Q: Which surface of the target does the binder cover?

A: A patch rich in aromatic side chains, formed by a glycine- and tryptophan-bearing loop and the helical segments beside it. The target is a Streptosporangiales protein of the polyketide cyclase / dehydrase and lipid transport family, possibly a single domain of it, and the binder is a 72-residue minibinder.

Q: Here is the target sequence: MKARLVTEVAGIVEASVEQVWQVLAGAPAEQGTTVEPDRHTITHQGGWWYRGEWTLSPHPDGTRVVHRVYDVAESMRWCVRPANRFFIGFRERTREGFAARLGVIARRLGCACRVT

And here is the starting binder: SKLMEYYEEAKKILEKIGDEDAREFLEKLEKMVEKNGDLLDAYLNGEIGGESSAVQDFIMLMDVFEEYAKSQ

Structure prediction before any mutation:
Amino acid sequence: MKARLVTEVAGIVEASVEQVWQVLAGAPAEQGTTVEPDRHTITHQGGWWYRGEWTLSPHPDGTRVVHRVYDVAESMRWCVRPANRFFIGFRERTREGFAARLGVIARRLGCACRVT
Amino acid sequence: SKLMEYYEEAKKILEKIGDEDAREFLEKLEKMVEKNGDLLDAYLNGEIGGESSAVQDFIMLMDVFEEYAKSQ
Repeated sequence: MKARLVTEVAGIVEASVEQVWQVLAGAPAEQGTTVEPDRHTITHQGGWWYRGEWTLSPHPDGTRVVHRVYDVAESMRWCVRPANRFFIGFRERTREGFAARLGVIARRLGCACRVT
Repeated sequence: SKLMEYYEEAKKILEKIGDEDAREFLEKLEKMVEKNGDLLDAYLNGEIGGESSAVQDFIMLMDVFEEYAKSQ
């Protein structure tokens, strides 16, 4: 089954791609993490539904950070209705967590950030 | 631990229901506990947030279970 995009959030960190990458890629990797340095992409996948991707690209104000969350569940299809209700609040929680994560990166690098 | 308390209570409920959906759910929960137990327990104790993919899997599982249990 193909992954279904649940939400996408983006923002800007006012530092170079390599500075932002070193912070993101230097964090301890959990099980299920894939790092693709040539694409500046980090993927975190759980054992059930969650696949999160972080991709960096150049921006005139620094680095554009895009976070995409996919639903990759292949089992427990009977729970689709409760799962749809779960996702109603999940998108806002993801945006809030994304903003906080950009803030941590910017604080470590001594720069500004914003969610777009 | 908070995780083991949650697991044991959920297991009781799921075994009482005993249908194929409940068995599939319990199997998923058991695998999560076995694979990521320390991390999930840390989450339940408030020591970490929901940054981990394993924690996100577990949060959805808990929410789905609670809705499923209400409907029984």

How are mutations judged?

A: Each trial mutates the best binder so far, called the template, and is compared with it. All structures and effects come from computational assessment of the interface, not from experiment.

Q: What does p.Met60Phe do in the binder's third helix?

A: Met60 lies among the target's Trp48, Trp49, Ala83, Phe86 and Phe87. The mutation is predicted to destabilize the complex, so the template stays. No reliable pose emerges; perhaps the rigid ring fits these surroundings less easily than flexible methionine.

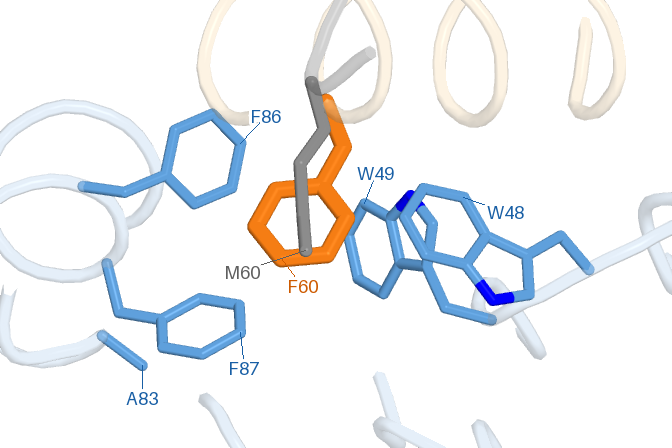
Binder p.Met60Phe, with the old side chain gray, the new one orange, and target Trp48, Trp49, Ala83, Phe86 and Phe87 blue. Throughout, dashed lines are the polar contacts of just the one model drawn; the text counts only contacts that most of the models share.

Q: And p.Glu24Met, in the second helix?

A: Glu24 rests against target Met76 and hydrogen-bonds to its backbone. The mutant is a poorer predicted binder and is set aside. Its placement is uncertain, but losing that polar bond is a plausible cost.

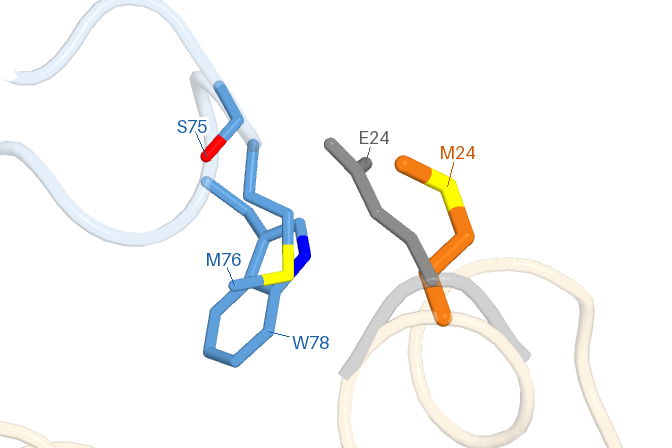
Binder p.Glu24Met beside target Ser75, Met76 and Trp78.

Q: What about p.Tyr68His?

A: Tyr68, late in the third helix, leans on target Trp78. Predicted binding is reduced, and tyrosine stays. The new contacts cannot be assigned with confidence, though a smaller, more polar ring may cover the tryptophan less well.

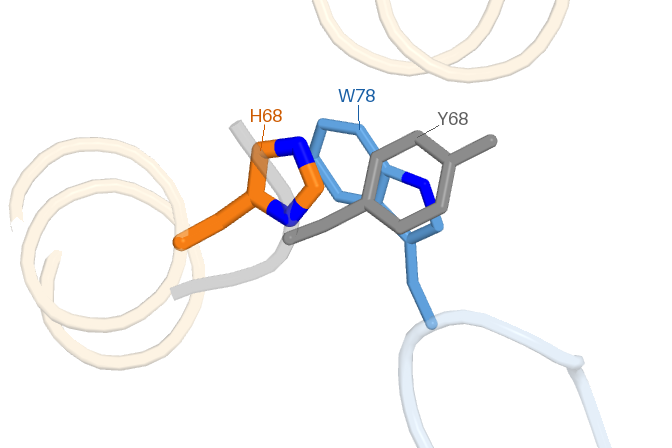
Binder p.Tyr68His beside target Trp78.

Q: How does p.Lys28Leu fare?

A: Lys28, in the second helix, touches target Trp48 and Met76 and hydrogen-bonds to Ser75. The mutation is predicted to stabilize the complex and enters the template. Leucine keeps both nonpolar partners, although the Ser75 bond goes, as does binder Glu24's bond to target Met76. This greasy site probably suits an uncharged side chain.

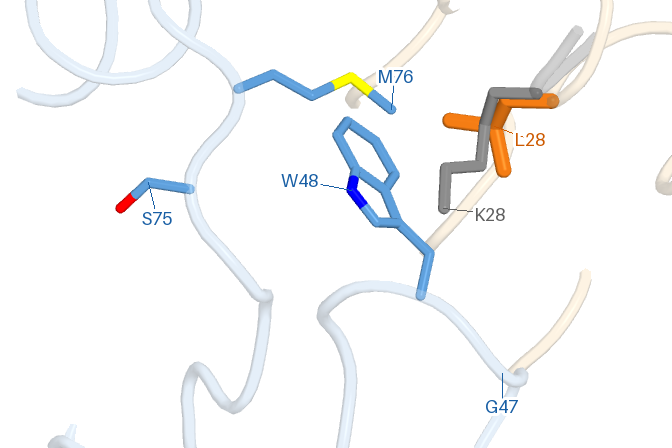
Binder p.Lys28Leu with target Trp48, Ser75 and Met76.

Q: With Leu28 in place, what does p.Met60Phe do?

A: Met60 now contacts target Trp48, Trp49, Phe86 and Phe87. The result is a poorer predicted binder, so methionine remains. Phenylalanine keeps those partners and adds target Ala83, so the contacts do not explain the decline.

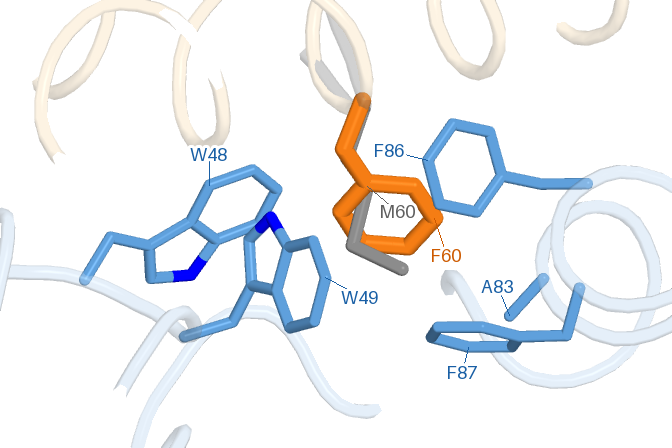
Binder p.Met60Phe among target Trp48, Trp49, Ala83, Phe86 and Phe87.

Q: What if p.Asp21Arg, p.Leu28Ala and p.Asp57Ser come together?

A: In the second helix, Asp21 touches target Trp78, and Leu28 touches Trp48 and Met76. Asp57, in the third, hydrogen-bonds to the target's backbone from Gly47 through Tyr50. Predicted binding is greatly reduced, and none of the three is kept. No dependable pose results. Serine probably cannot replace aspartate's bonding network, but this trial cannot apportion blame.

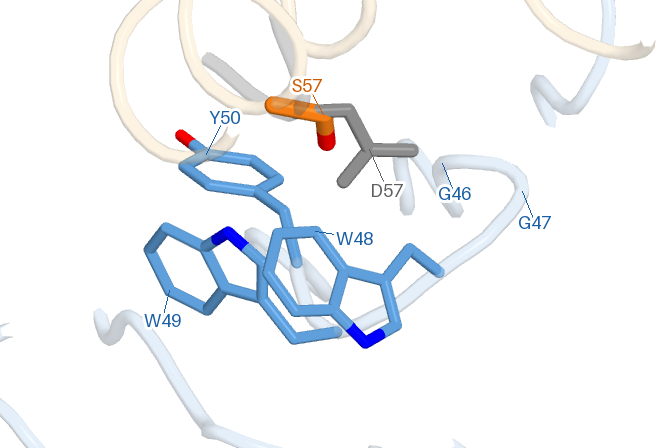
Binder p.Asp57Ser against target Gly46 through Tyr50.

Q: And p.Asp21Arg with p.Asp57Glu and p.Val64Ala?

A: Asp21 and Asp57 have the contacts just described, while Val64, in the third helix, meets target Trp78 and Pro82. This is a better predicted binder, and all three mutations join the template. Arg21 stays on target Trp78, Glu57 preserves the backbone bonds, and Ala64 sits against target Cys79. Binder Phe25 and Leu61 gain contacts with target Met76 and Trp48, respectively. The helices may settle more snugly, though no single mutation can be credited.

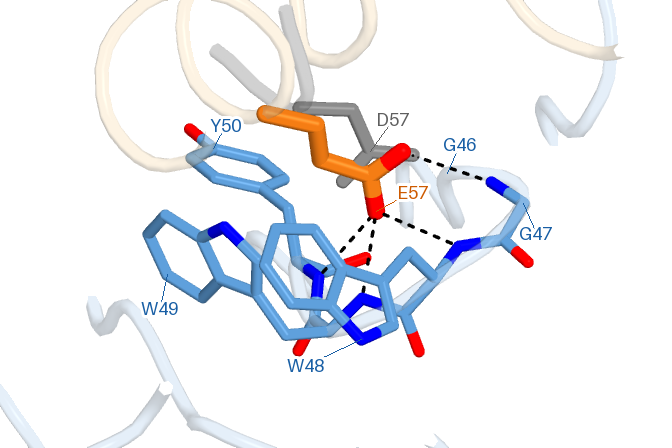
Binder p.Asp57Glu against target Gly46 through Tyr50.

Q: What comes of p.Glu51Tyr with p.Glu67Asp?

A: Neither Glu51, in a loop, nor Glu67, in the third helix, holds a steady target contact in this template. Predicted binding is essentially unchanged, and the template stands. Tyr51 reaches target Gly97 while Asp67 remains unengaged, suggesting that an extra touch at the rim adds little.

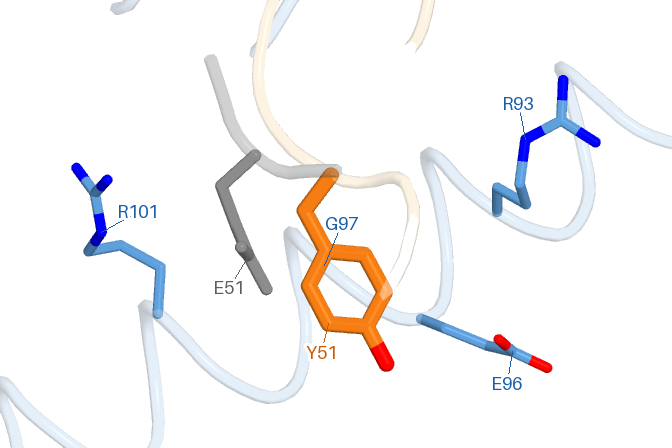
Binder p.Glu51Tyr near target Arg93, Glu96, Gly97 and Arg101.

Q: How about p.Ser53His with p.Ile59Tyr?

A: Both are in the third helix. Ser53 hydrogen-bonds to target Glu30 and touches Tyr50; Ile59 lies on target Phe86. Predicted binding stays about level, so neither is adopted. His53 keeps serine's partners and adds target His44 and a bond to the Gln31 backbone, while Tyr59 adds target Arg93. The cost of taking polar groups out of water may offset these gains.

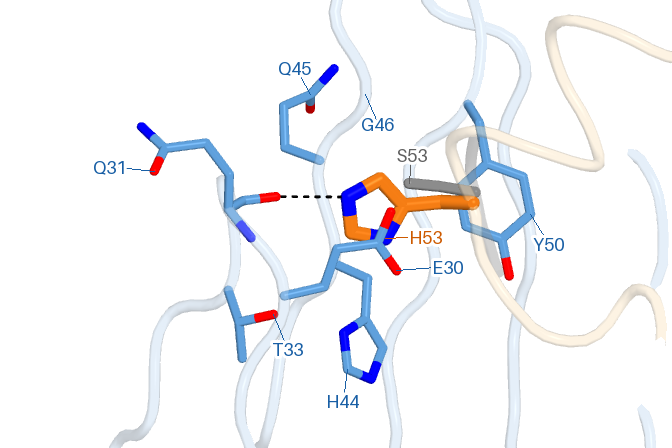
Binder p.Ser53His with target Glu30, Gln31, His44 and Tyr50.

Q: What does p.Glu57Ser do alone?

A: Glu57 bonds to the target's backbone from Gly47 through Tyr50. The mutation is predicted to destabilize the complex severely and is dropped. No trustworthy arrangement is found. Backbone NH groups in a loop can cradle a carboxylate, and short, neutral serine is probably a poor substitute.

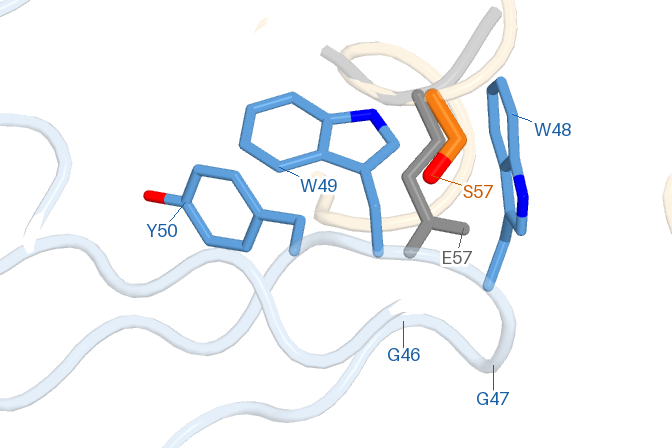
Binder p.Glu57Ser against target Gly46 through Tyr50.

Q: And p.Glu24Leu?

A: Here Glu24 touches target Met76 and hydrogen-bonds to Trp78. Predicted binding is reduced, so glutamate stays. Leucine only grazes Met76 and cannot make the bond. Together with the methionine result, this suggests the position needs a good hydrogen-bonding group.

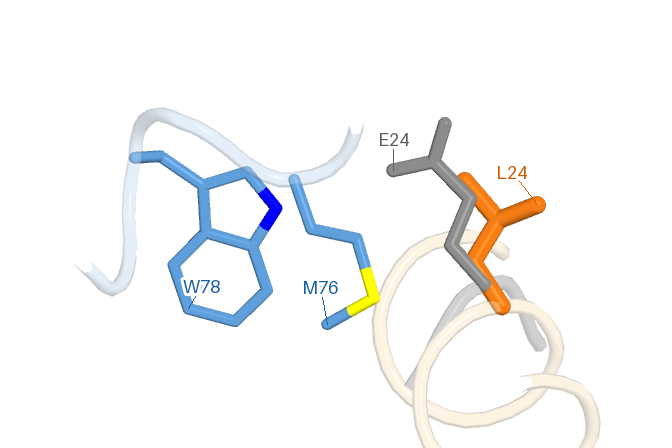
Binder p.Glu24Leu beside target Met76 and Trp78.

Q: What happens with p.Arg21Gly?

A: Arg21 lies against target Trp78. Glycine makes a poorer predicted binder and is not kept. It has no lasting target contact, and other binder residues lose their hold on target Met76 and Cys79, although binder Glu67 gains a salt bridge to target Arg85. Glycine likely uncovers the tryptophan and may loosen the helix.

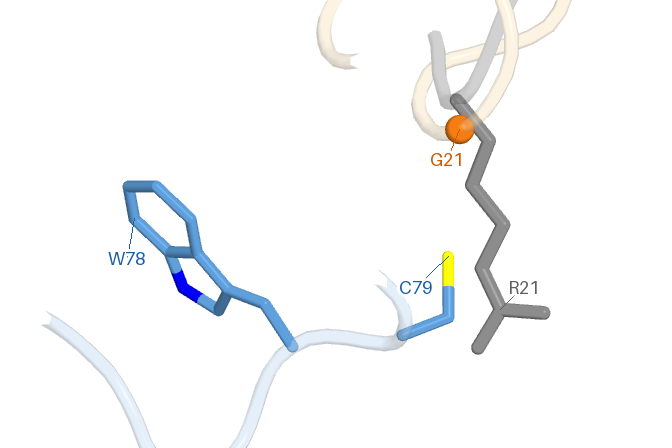
Binder p.Arg21Gly near target Trp78 and Cys79.

Q: What about p.Lys35His?

A: Lys35, in the second helix, only brushes target Gln31. There is no appreciable change in predicted binding, and the template is retained. Histidine's contact is just as faint, so the position seems peripheral.

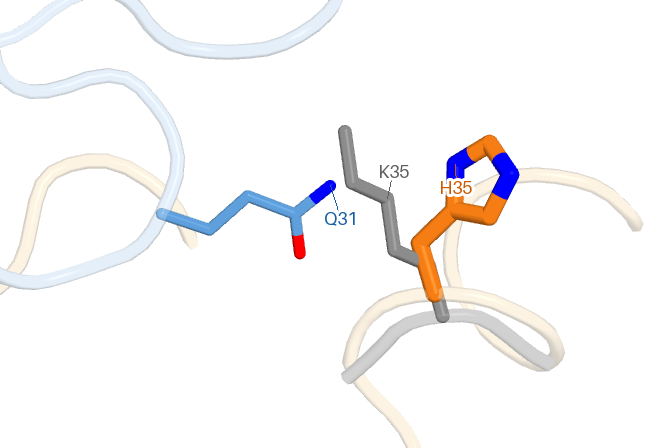
Binder p.Lys35His near target Gln31.

Q: How do p.Arg21Ile, p.Glu24Met and p.Glu67Asp fare together?

A: Arg21 and Glu24 both engage target Trp78, with Glu24 also on Met76, while binder Glu67 has no steady partner. The combination is a far poorer predicted binder and is discarded. Ile21 still touches Trp78, Met24 still touches Met76, and Asp67 forms a salt bridge with target Arg85. However, Trp78 loses its hydrogen bond and its contact with binder Tyr68. That may outweigh the new bridge, though the individual effects are not separated.

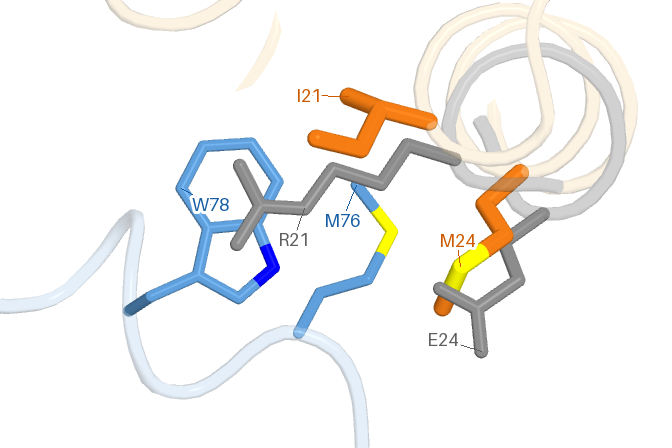
Binder p.Glu24Met and p.Arg21Ile beside target Met76 and Trp78.

Q: And p.Glu57Pro?

A: Glu57 nestles against target Gly46 and bonds to the backbone from Gly47 through Tyr50. Predicted binding is sharply reduced, leaving the template as it is. The mutant cannot be placed reliably. Proline removes the carboxylate and probably also distorts the third helix.

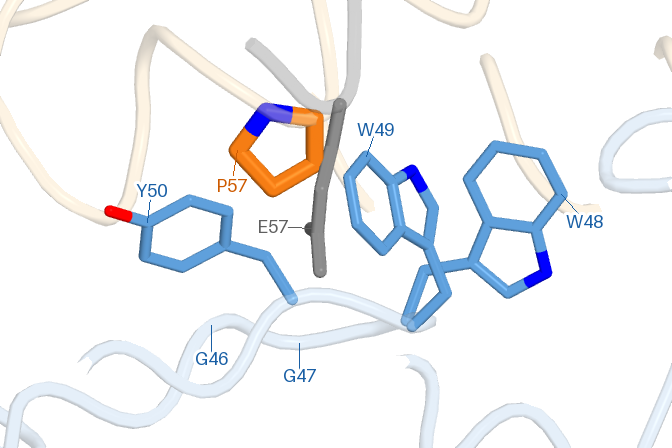
Binder p.Glu57Pro against target Gly46 through Tyr50.

Q: What does p.Glu57Asp do?

A: Besides its backbone bonds, Glu57 touches target Gly46, Trp48, Trp49 and Tyr50. Restoring aspartate is predicted to stabilize the complex, and this becomes the template. The bonds persist, and binder Ser53 regains target His44 and Gln45, so the shorter side chain may draw the helix closer. The earlier triple mutant therefore probably owes its gain to Arg21, Ala64 or both.

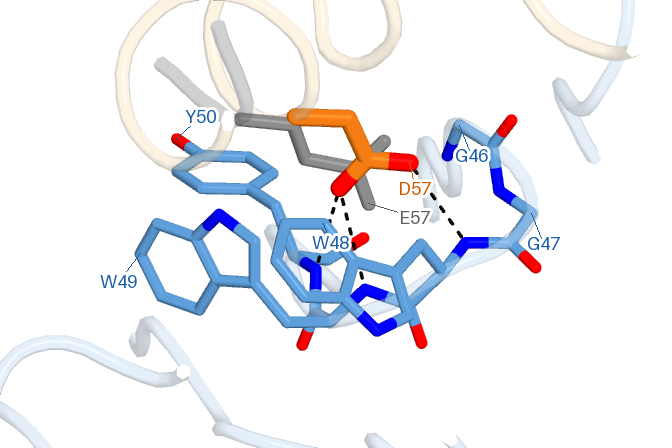
Binder p.Glu57Asp against target Gly46 through Tyr50.

Q: How about p.Phe25Ile?

A: Phe25, in the second helix, contacts target Met76, Trp78 and Cys79. Predicted binding is improved, and isoleucine is carried forward. It keeps Met76 and Trp78, while binder Asp63 gains a salt bridge to target Arg85 and binder Met32 leaves target Trp48. A smaller hydrophobe may seat better, but the contacts give no clear explanation.

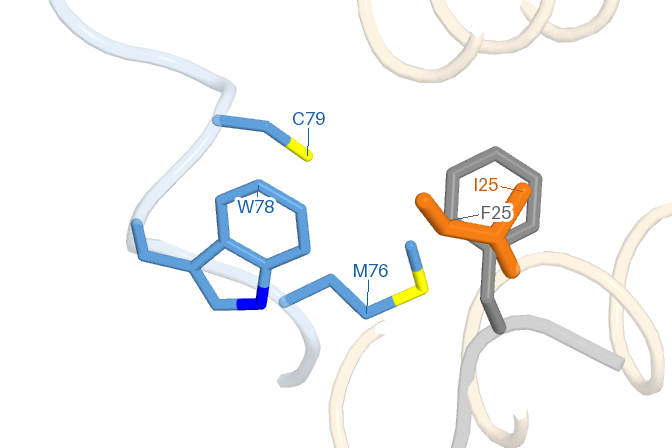
Binder p.Phe25Ile with target Met76, Trp78 and Cys79.

Q: What comes of p.Met60Phe with p.Asp63Phe?

A: Met60 sits among target Trp48, Trp49, Phe86 and Phe87. Asp63, a helical turn along, pairs with target Arg85 and touches Phe86. The double mutant is a better predicted binder and becomes the template. Phe60 keeps methionine's partners and adds target Cys79, Val80 and Ala83, while Phe63 lies on target Ala83, Arg85 and Phe86. Broader nonpolar contact seems to outweigh the lost salt bridge and binder Lys70's approach to the like-charged Arg85. Since Phe60 alone reduces predicted binding on earlier templates, it may depend on Phe63 or on room left by Ile25 and Ala64. Alternatively, Phe63 may supply the whole gain.

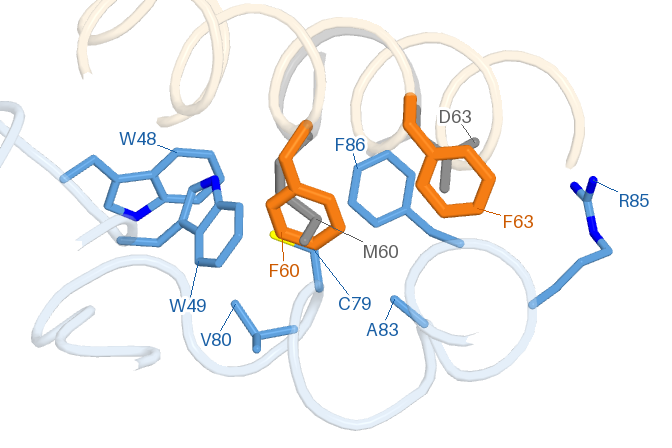
Binder p.Met60Phe and p.Asp63Phe with target Trp48, Trp49, Cys79, Val80, Ala83, Arg85 and Phe86.

Q: Which design ranks highest overall?

A: That one, a far better predicted binder than the start. It carries p.Asp21Arg, p.Phe25Ile, p.Lys28Leu, p.Met60Phe, p.Asp63Phe and p.Val64Ala.

Its sequence is: SKLMEYYEEAKKILEKIGDERAREILELLEKMVEKNGDLLDAYLNGEIGGESSAVQDFIFLMFAFEEYAKSQ

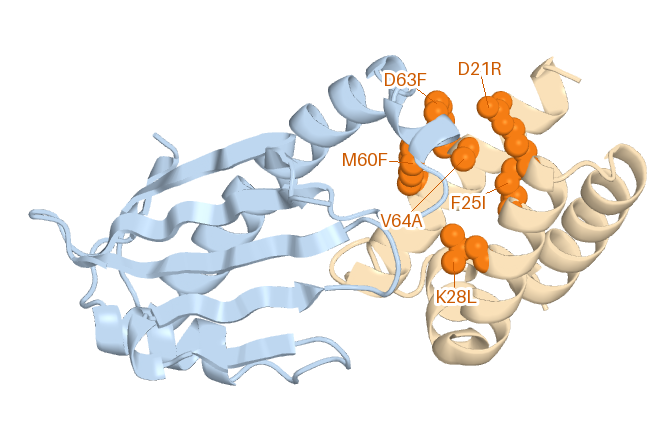
The final complex, with the target pale blue, the binder pale orange, and side chains that differ from the start as orange spheres.

Q: So what does this target want from a binder?

A: The predictions favor a carboxylate at binder position 57, aspartate over glutamate, facing the target's backbone from Gly47 through Tyr50. Along the binder's second helix they favor aliphatic Ile25 and Leu28 around target Met76, with binder Arg21, hydrogen-bonding Glu24 and the third helix's Tyr68 surrounding target Trp78. Binder Phe60 and Phe63 are favored as a pair over the aromatic patch, in a design with small Ala64 alongside.

They disfavor serine or proline at binder position 57, methionine or leucine at 24, glycine at 21, histidine at 68, and Phe60 without the accompanying changes. The substitutions tried at binder positions 35, 51, 53 and 59 make little predicted difference, even where they add contacts.